A binder for this site on the tyrosine-protein phosphatase OCA6 of Pichia kudriavzevii faces a mixed chemical problem: a strand edge offers backbone hydrogen bonds, nonpolar patches lie beside it, and arginines line the margins. All structures and binding effects described here are computed, and experiments would be needed to confirm them.

Target sequence: MDDKNTFIPPANFNRVQTTLVRGGRPKRNNIPFLKFLGIDTMVALTERSLFDGDGENGDALREYIRENGIPITHGQVMEILEIILNKEYGNVYIYCYNGGQITSLVVACLRKLQLWSTVSIFDEFIHYGSNVTHNDRTFVQDFVPQLELSRGKLVEWIWSGLNENIIVRHPGFKNVRFIG

Starting minibinder, 65 residues: MTEEEIRRYEEILRRAEELQREAFRLARELEGQGLSEEEIRRRVNEFLQENIEKIGKKKIIIILI

Modelled complex:
């Protein structure tokens, strides 16, 4: 049955904010759905282990990930946040292979930047097919935003309802610099 | 959405995945040479920027985890 307008979302798909959606690796049958949403920018959070075909090197990387449980760094999260918070990228779809842990860690760090409580952050996290490990909690707890944000390009939804002076003076944001 | 539009979108996604694979091969090669993670990331990001495909006016940004 060939229905070119059947809307099938990617795995673990959900809306995060007005200009931000999340999910897993897009497949052919997801394309009508993503086109309908008007995605302007896709951010592929690509896991090394999925594409490493070298036996010994692939095994070592998989072992490292298994032992540490956290495949992404705070620096990489900062890079991603500077993309998704910049409205010039338009409607953004962030994804990893299955739309689970890696994407959820990025979203959890985003929610921390949005001043969500720890309980709320991890209540959201658990909806995407992963237990919340101690390492997951520690990663988000240790995340300290180090960002340069352009006022003219900043998405409007990041701190809706909050006074800018409260944000710039917040103790957790000493390393957040507003440009322009 | 026509079948031709879907095919074009799929081809761009397929090429982006091939680029992801090439980026990982480069990262593994540079690790084998003993370069620091900072230098590997810089070199791989430069490679990705030089080779990024767009979907019409859209952009695909690849971040190697």
């Amino acid at each position: 049955m060939d229905d070119k307008n059947t809307f099938i979302p990617p795995a673990n798909f959900n809306r995060v904010q007005t200009t931000l959606v999340r999910g897993g690796r897009p497949k052919r049958n997801n394309i009508p759905f993503l086109k309908f949403l008007g995605i302007d920018t896709m951010v592929a959070l690509t896991e090394r282990s999925l594409f490493d075909g070298d036996g010994e090197n692939g095994d070592a990387l998989r072992e490292y990930i298994r032992e540490n449980g956290i495949p992404i760094t705070h620096g990489q999260v900062m890079e991603i946040l500077e993309i998704i918070l910049n409205k010039e990228y338009g409607n953004v779809y962030i994804y990893c292979y299955n739309g689970g842990q890696i994407t959820s860690l990025v979203v959890a760090c985003l929610r921390k930047l949005q001043l969500w409580s720890t309980v709320s952050i991890f209540d959201e996290f658990i909806h995407y097919g992963s237990n919340v490990t101690h390492n997951d909690r520690t990663f988000v707890q240790d995340f300290v935003p180090q960002l340069e944000l352009s006022r003219g390009k900043l998405v409007e939804w990041i701190w809706s309802g909050l006074n800018e002076n409260i944000i710039v003076r917040h103790p957790g944001f000493k390393n957040v610099r507003f440009i322009g | 959405m026509t079948e031709e539009e879907i095919r074009r979108y799929e081809e761009i996604l397929r090429r982006a995945e091939e680029l992801q694979r090439e980026a990982f091969r480069l990262a593994r090669e540079l690790e084998g040479q003993g370069l620091s993670e900072e230098e590997i990331r810089r070199r791989v990001n430069e490679f990705l920027q030089e080779n990024i495909e767009k979907i019409g006016k859209k952009k695909i940004i690849i971040i190697l985890i």

The binder's C-terminal strand pairs with the target's strand from Met42 to Thr46. Its first helix runs past target Arg28, Ile31, Arg25, Phe51 and Arg48.

The first design, Gln20Glu/Ile65Leu, appears to improve predicted binding. On the first helix, Glu20 keeps glutamine's hydrogen bond to target Thr46, reaches Phe51, and takes over from binder Glu17 as the salt-bridge partner of target Arg25. Leucine, branching farther from the backbone than isoleucine, extends the C-terminal contacts to target Glu47 and Ile102. Either mutation could be responsible, and both are carried forward.

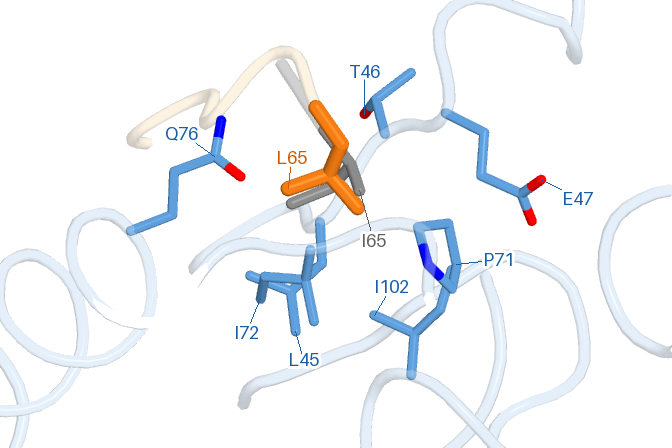
Ile65Leu, with the old side chain gray and the new one orange, among target residues in blue, including Leu45, Pro71, Ile72 and Ile102. These views use one predicted model apiece and draw its polar contacts as dashes; the description keeps to bonds found in a majority of the models.

Binding is next evaluated for Met1Phe/Glu31Ile, which is predicted to hurt it. The N-terminal ring leaves target Ile31 for Phe7 and Phe36, while binder position 31 trades a salt bridge with target Arg48 for contact with Phe51. Binder Glu20 also loses its hydrogen bond. The new packing may not repay these polar losses.

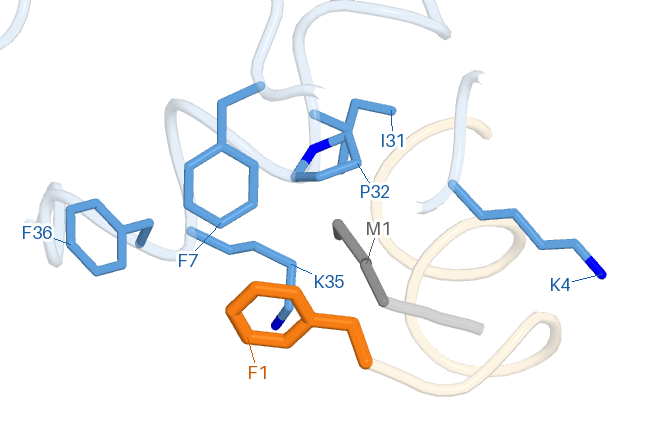
Met1Phe near target Phe7, Ile31, Pro32, Lys35 and Phe36.

For Phe24Tyr/Leu65Pro, the computed verdict is unfavorable. Tyr24, on the first helix, adds hydrogen bonds to the target backbone at Thr46 and Arg48. Proline, however, lacks an amide hydrogen, and the binder's terminus loses its backbone pairing with target Thr46 along with its hold on Pro71 and Ile72. That loss plausibly dominates.

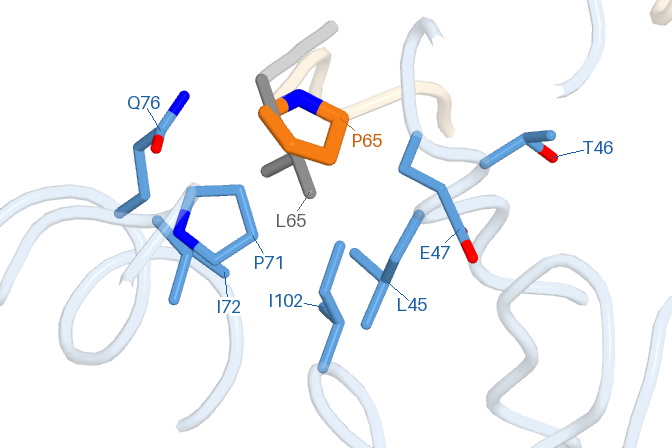
Leu65Pro beside target Leu45, Thr46, Pro71 and Ile72.

Set against the best design so far, the Ile40Val variant is expected to bind about the same. This second-helix isoleucine only grazes target Arg48, and the shorter valine makes no lasting contact, so there is probably little to lose. The mutation is not kept.

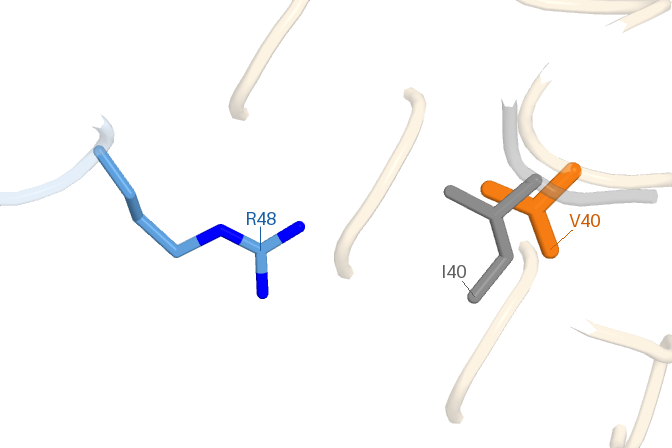
Ile40Val and target Arg48.

The predicted affinity with Leu64Met roughly equals that of the best design so far. Both nonpolar side chains rest on target Thr46 and Arg48, and the strand's backbone hydrogen bond to target Gln76 persists. Leucine stays.

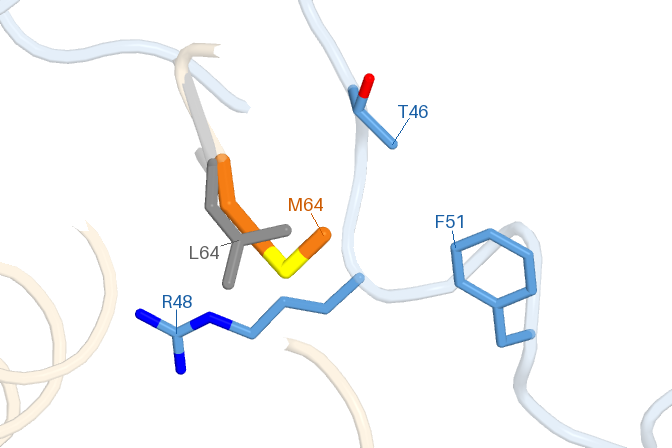
Leu64Met with target Thr46, Arg48 and Phe51.

By the model's reckoning, Phe24Val/Arg41Lys binds about as well as the best design so far. Valine gives up the ring's contact with target Asp52 but still meets Arg48 and Phe51, suggesting that a smaller nonpolar group can serve. On the second helix, Lys41 puts positive charge near target Arg48, which the old arginine only brushes. Neither mutation is retained.

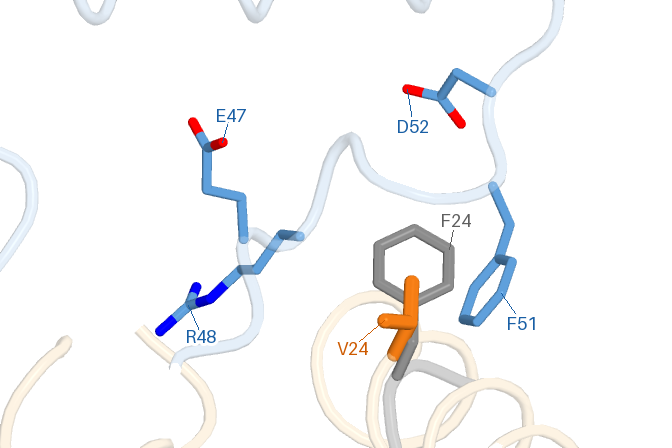
Phe24Val facing target Glu47, Arg48, Phe51 and Asp52.

Arg43Gln/Lys59Ile appears to leave modelled binding essentially unchanged. Binder position 43 makes no stable target contact in either form. Ile59 loses lysine's backbone pairing with target Asp40 and Met42, but the binder shifts, and its Lys58 now pairs with Met42 and lies against Thr41 and Tyr89. This replacement may explain the tie, and the pair is set aside.

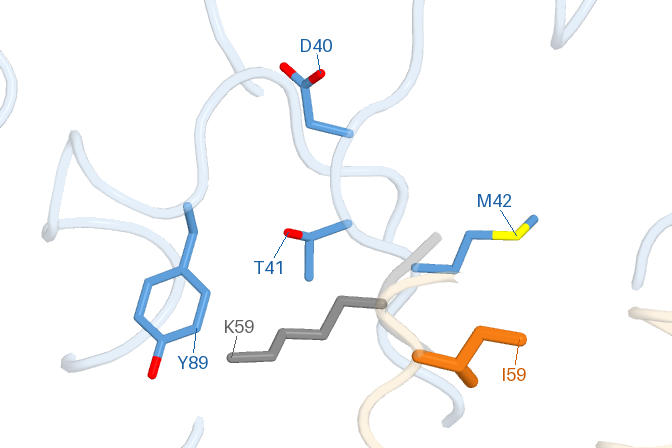
Lys59Ile alongside target Asp40, Thr41, Met42 and Tyr89.

On evaluation, Glu20Asp/Arg41Phe severely hurts predicted binding. The complex cannot be modelled reliably, so no new contacts explain the result. Aspartate may be too short to span target Arg25 and Thr46 as glutamate does, but the bulky ring at binder position 41, previously a marginal contact, could also be responsible.

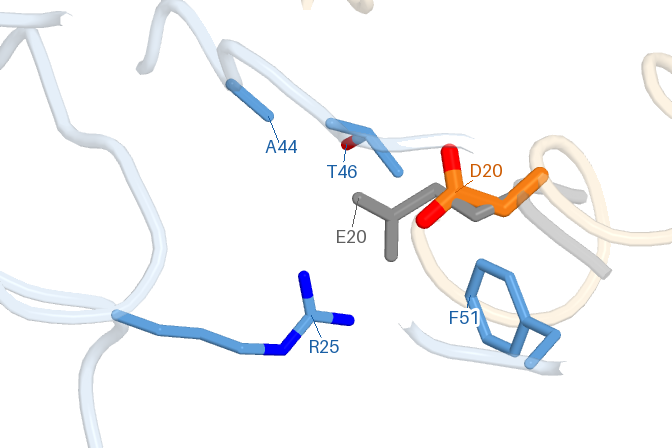
Glu20Asp with target Arg25, Ala44, Thr46 and Phe51.

Leu64Gln is assessed alone, and the prediction is unfavorable. The backbone bond to target Gln76 and the contact with Arg48 survive, but packing against Thr46 disappears. Since methionine preserves both that packing and predicted binding, this strand position seems to prefer a nonpolar side chain.

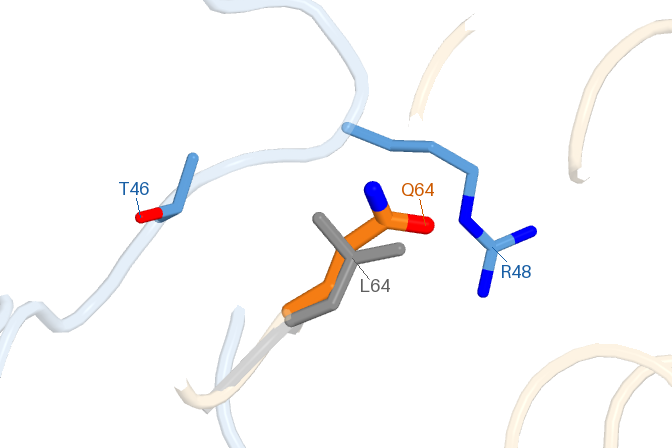
Leu64Gln next to target Thr46 and Arg48.

Compared with the best design so far, Arg7Asp/Ala27Met is predicted to bind more tightly. On the first helix, an arginine that skims target Arg28 becomes an aspartate that forms a salt bridge with it. Farther along, methionine leans on target Arg48, which alanine scarcely reaches. Charge matching and added packing may each contribute, and both mutations are carried forward.

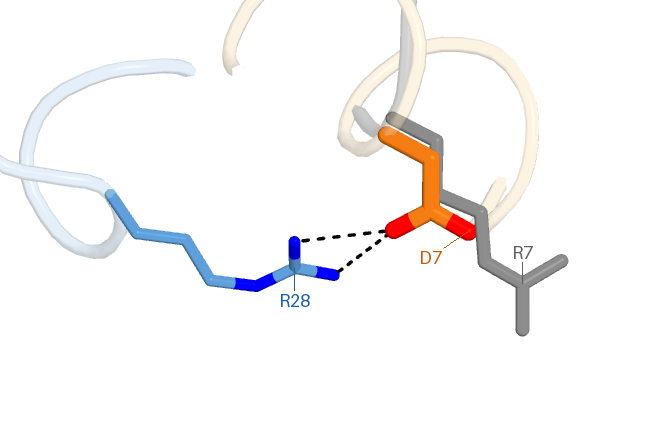
Arg7Asp and target Arg28.

The computed affinity conferred by Lys58Val exceeds that of the best design so far. In the loop before the binder's strand, a hydrogen bond to the backbone of target Ile39 gives way to nonpolar contact with Met42, and binder Lys59 gains backbone pairing with target Asp40. Valine favors extended backbones and may help seat the start of the strand. It is kept.

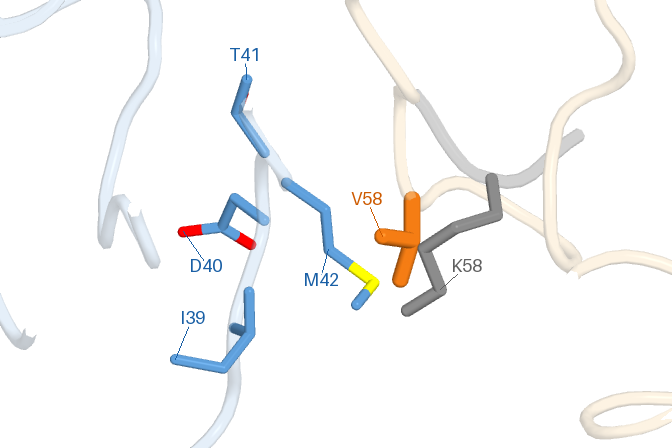
Lys58Val beside target Ile39, Asp40, Thr41 and Met42.

The model rates Leu13Ile a weaker binder than the best design so far. Both isomers touch target Ile31 and Met42, so their contacts do not explain the loss. Branching close to the backbone may suit the first helix less well.

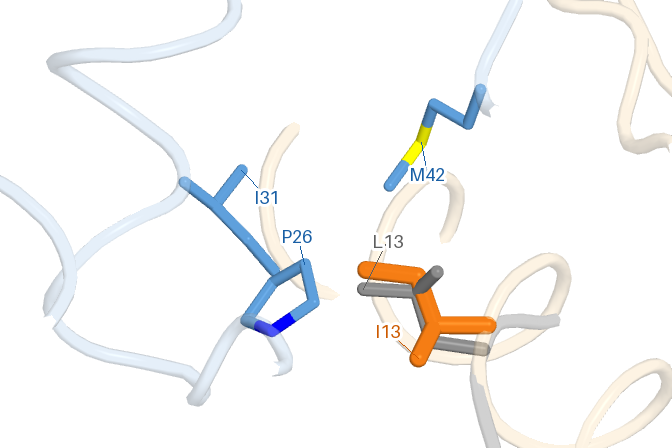
Leu13Ile near target Pro26, Ile31 and Met42.

Glu20Trp appears to impair predicted binding greatly. Tryptophan still hydrogen-bonds to target Thr46 but loses the salt bridge to Arg25 and the contact with Phe51. Binder Glu17 resumes pairing with Arg25 without rescuing the design, which suggests that charge, size or both matter at position 20 itself.

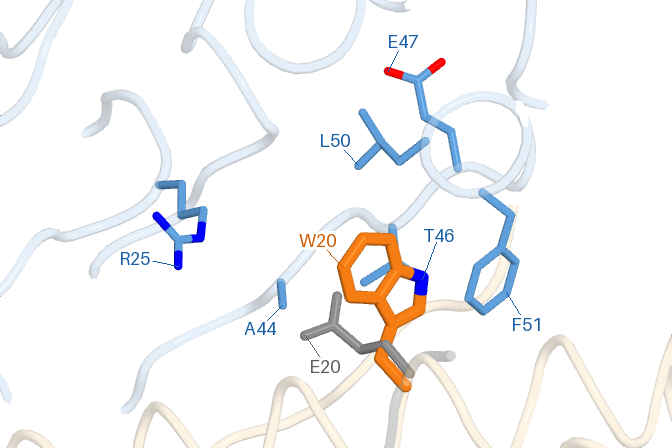
Glu20Trp among target Arg25, Thr46, Leu50 and Phe51.

Binding is evaluated for Phe24Asp/Lys59Thr, and in the model it suffers. Asp24 forms a salt bridge with target Arg48 but surrenders the ring's packing across Thr46, Glu47, Arg48 and Phe51. Thr59 preserves the strand pairing while losing contact with target Thr41. Reduced packing at either position could account for the decline.

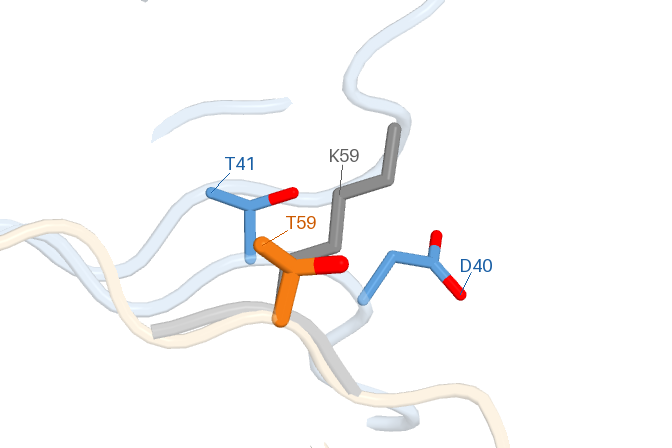
Lys59Thr with target Asp40 and Thr41.

For Val58Lys/Leu65Ile, which restores two starting residues, the computed call is unfavorable. Lys58 returns from target Met42 to the Ile39 backbone, binder Lys59 loses its pairing with target Asp40, and Ile65 falls short of target Ile102. The earlier single mutation implicates position 58, while the share of position 65 remains uncertain.

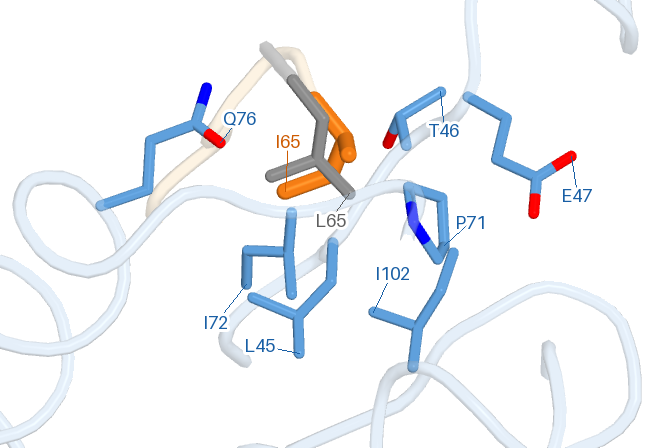
Leu65Ile amid target Leu45, Pro71, Ile72 and Ile102.

The best design overall carries Arg7Asp/Gln20Glu/Ala27Met/Lys58Val/Ile65Leu. Its interface is modelled with confidence, and it is predicted to bind far better than the starting design.

Final sequence: MTEEEIDRYEEILRRAEELEREAFRLMRELEGQGLSEEEIRRRVNEFLQENIEKIGKVKIIIILL

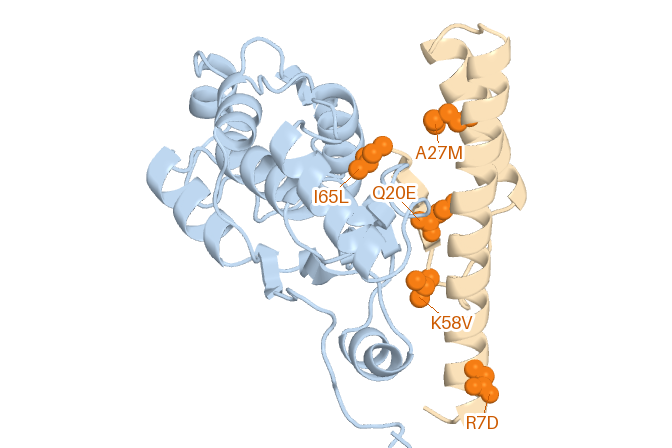
The final complex, with the target pale blue, the binder pale orange and the side chains that differ from the start as orange spheres.

For this target, the predictions favor a binder strand that pairs with the target backbone from Asp40 to Thr46, supported by nonpolar side chains. These include valine at binder position 58, leucine or methionine at 64, and leucine at 65, together with the untested Ile61 and Ile63. On the first helix, they favor glutamate at 20 between target Arg25 and Thr46, acidic residues at 3, 7 and 10 around target Arg28, leucine at 13, and a nonpolar group at 24 against target Arg48 and Phe51. Tryptophan at binder position 20, isoleucine at 13 and glutamine at 64 are best avoided. On the weaker evidence of paired mutations, so are aspartate at 20 or 24, proline at 65, and loss of the salt bridge made by binder Glu31.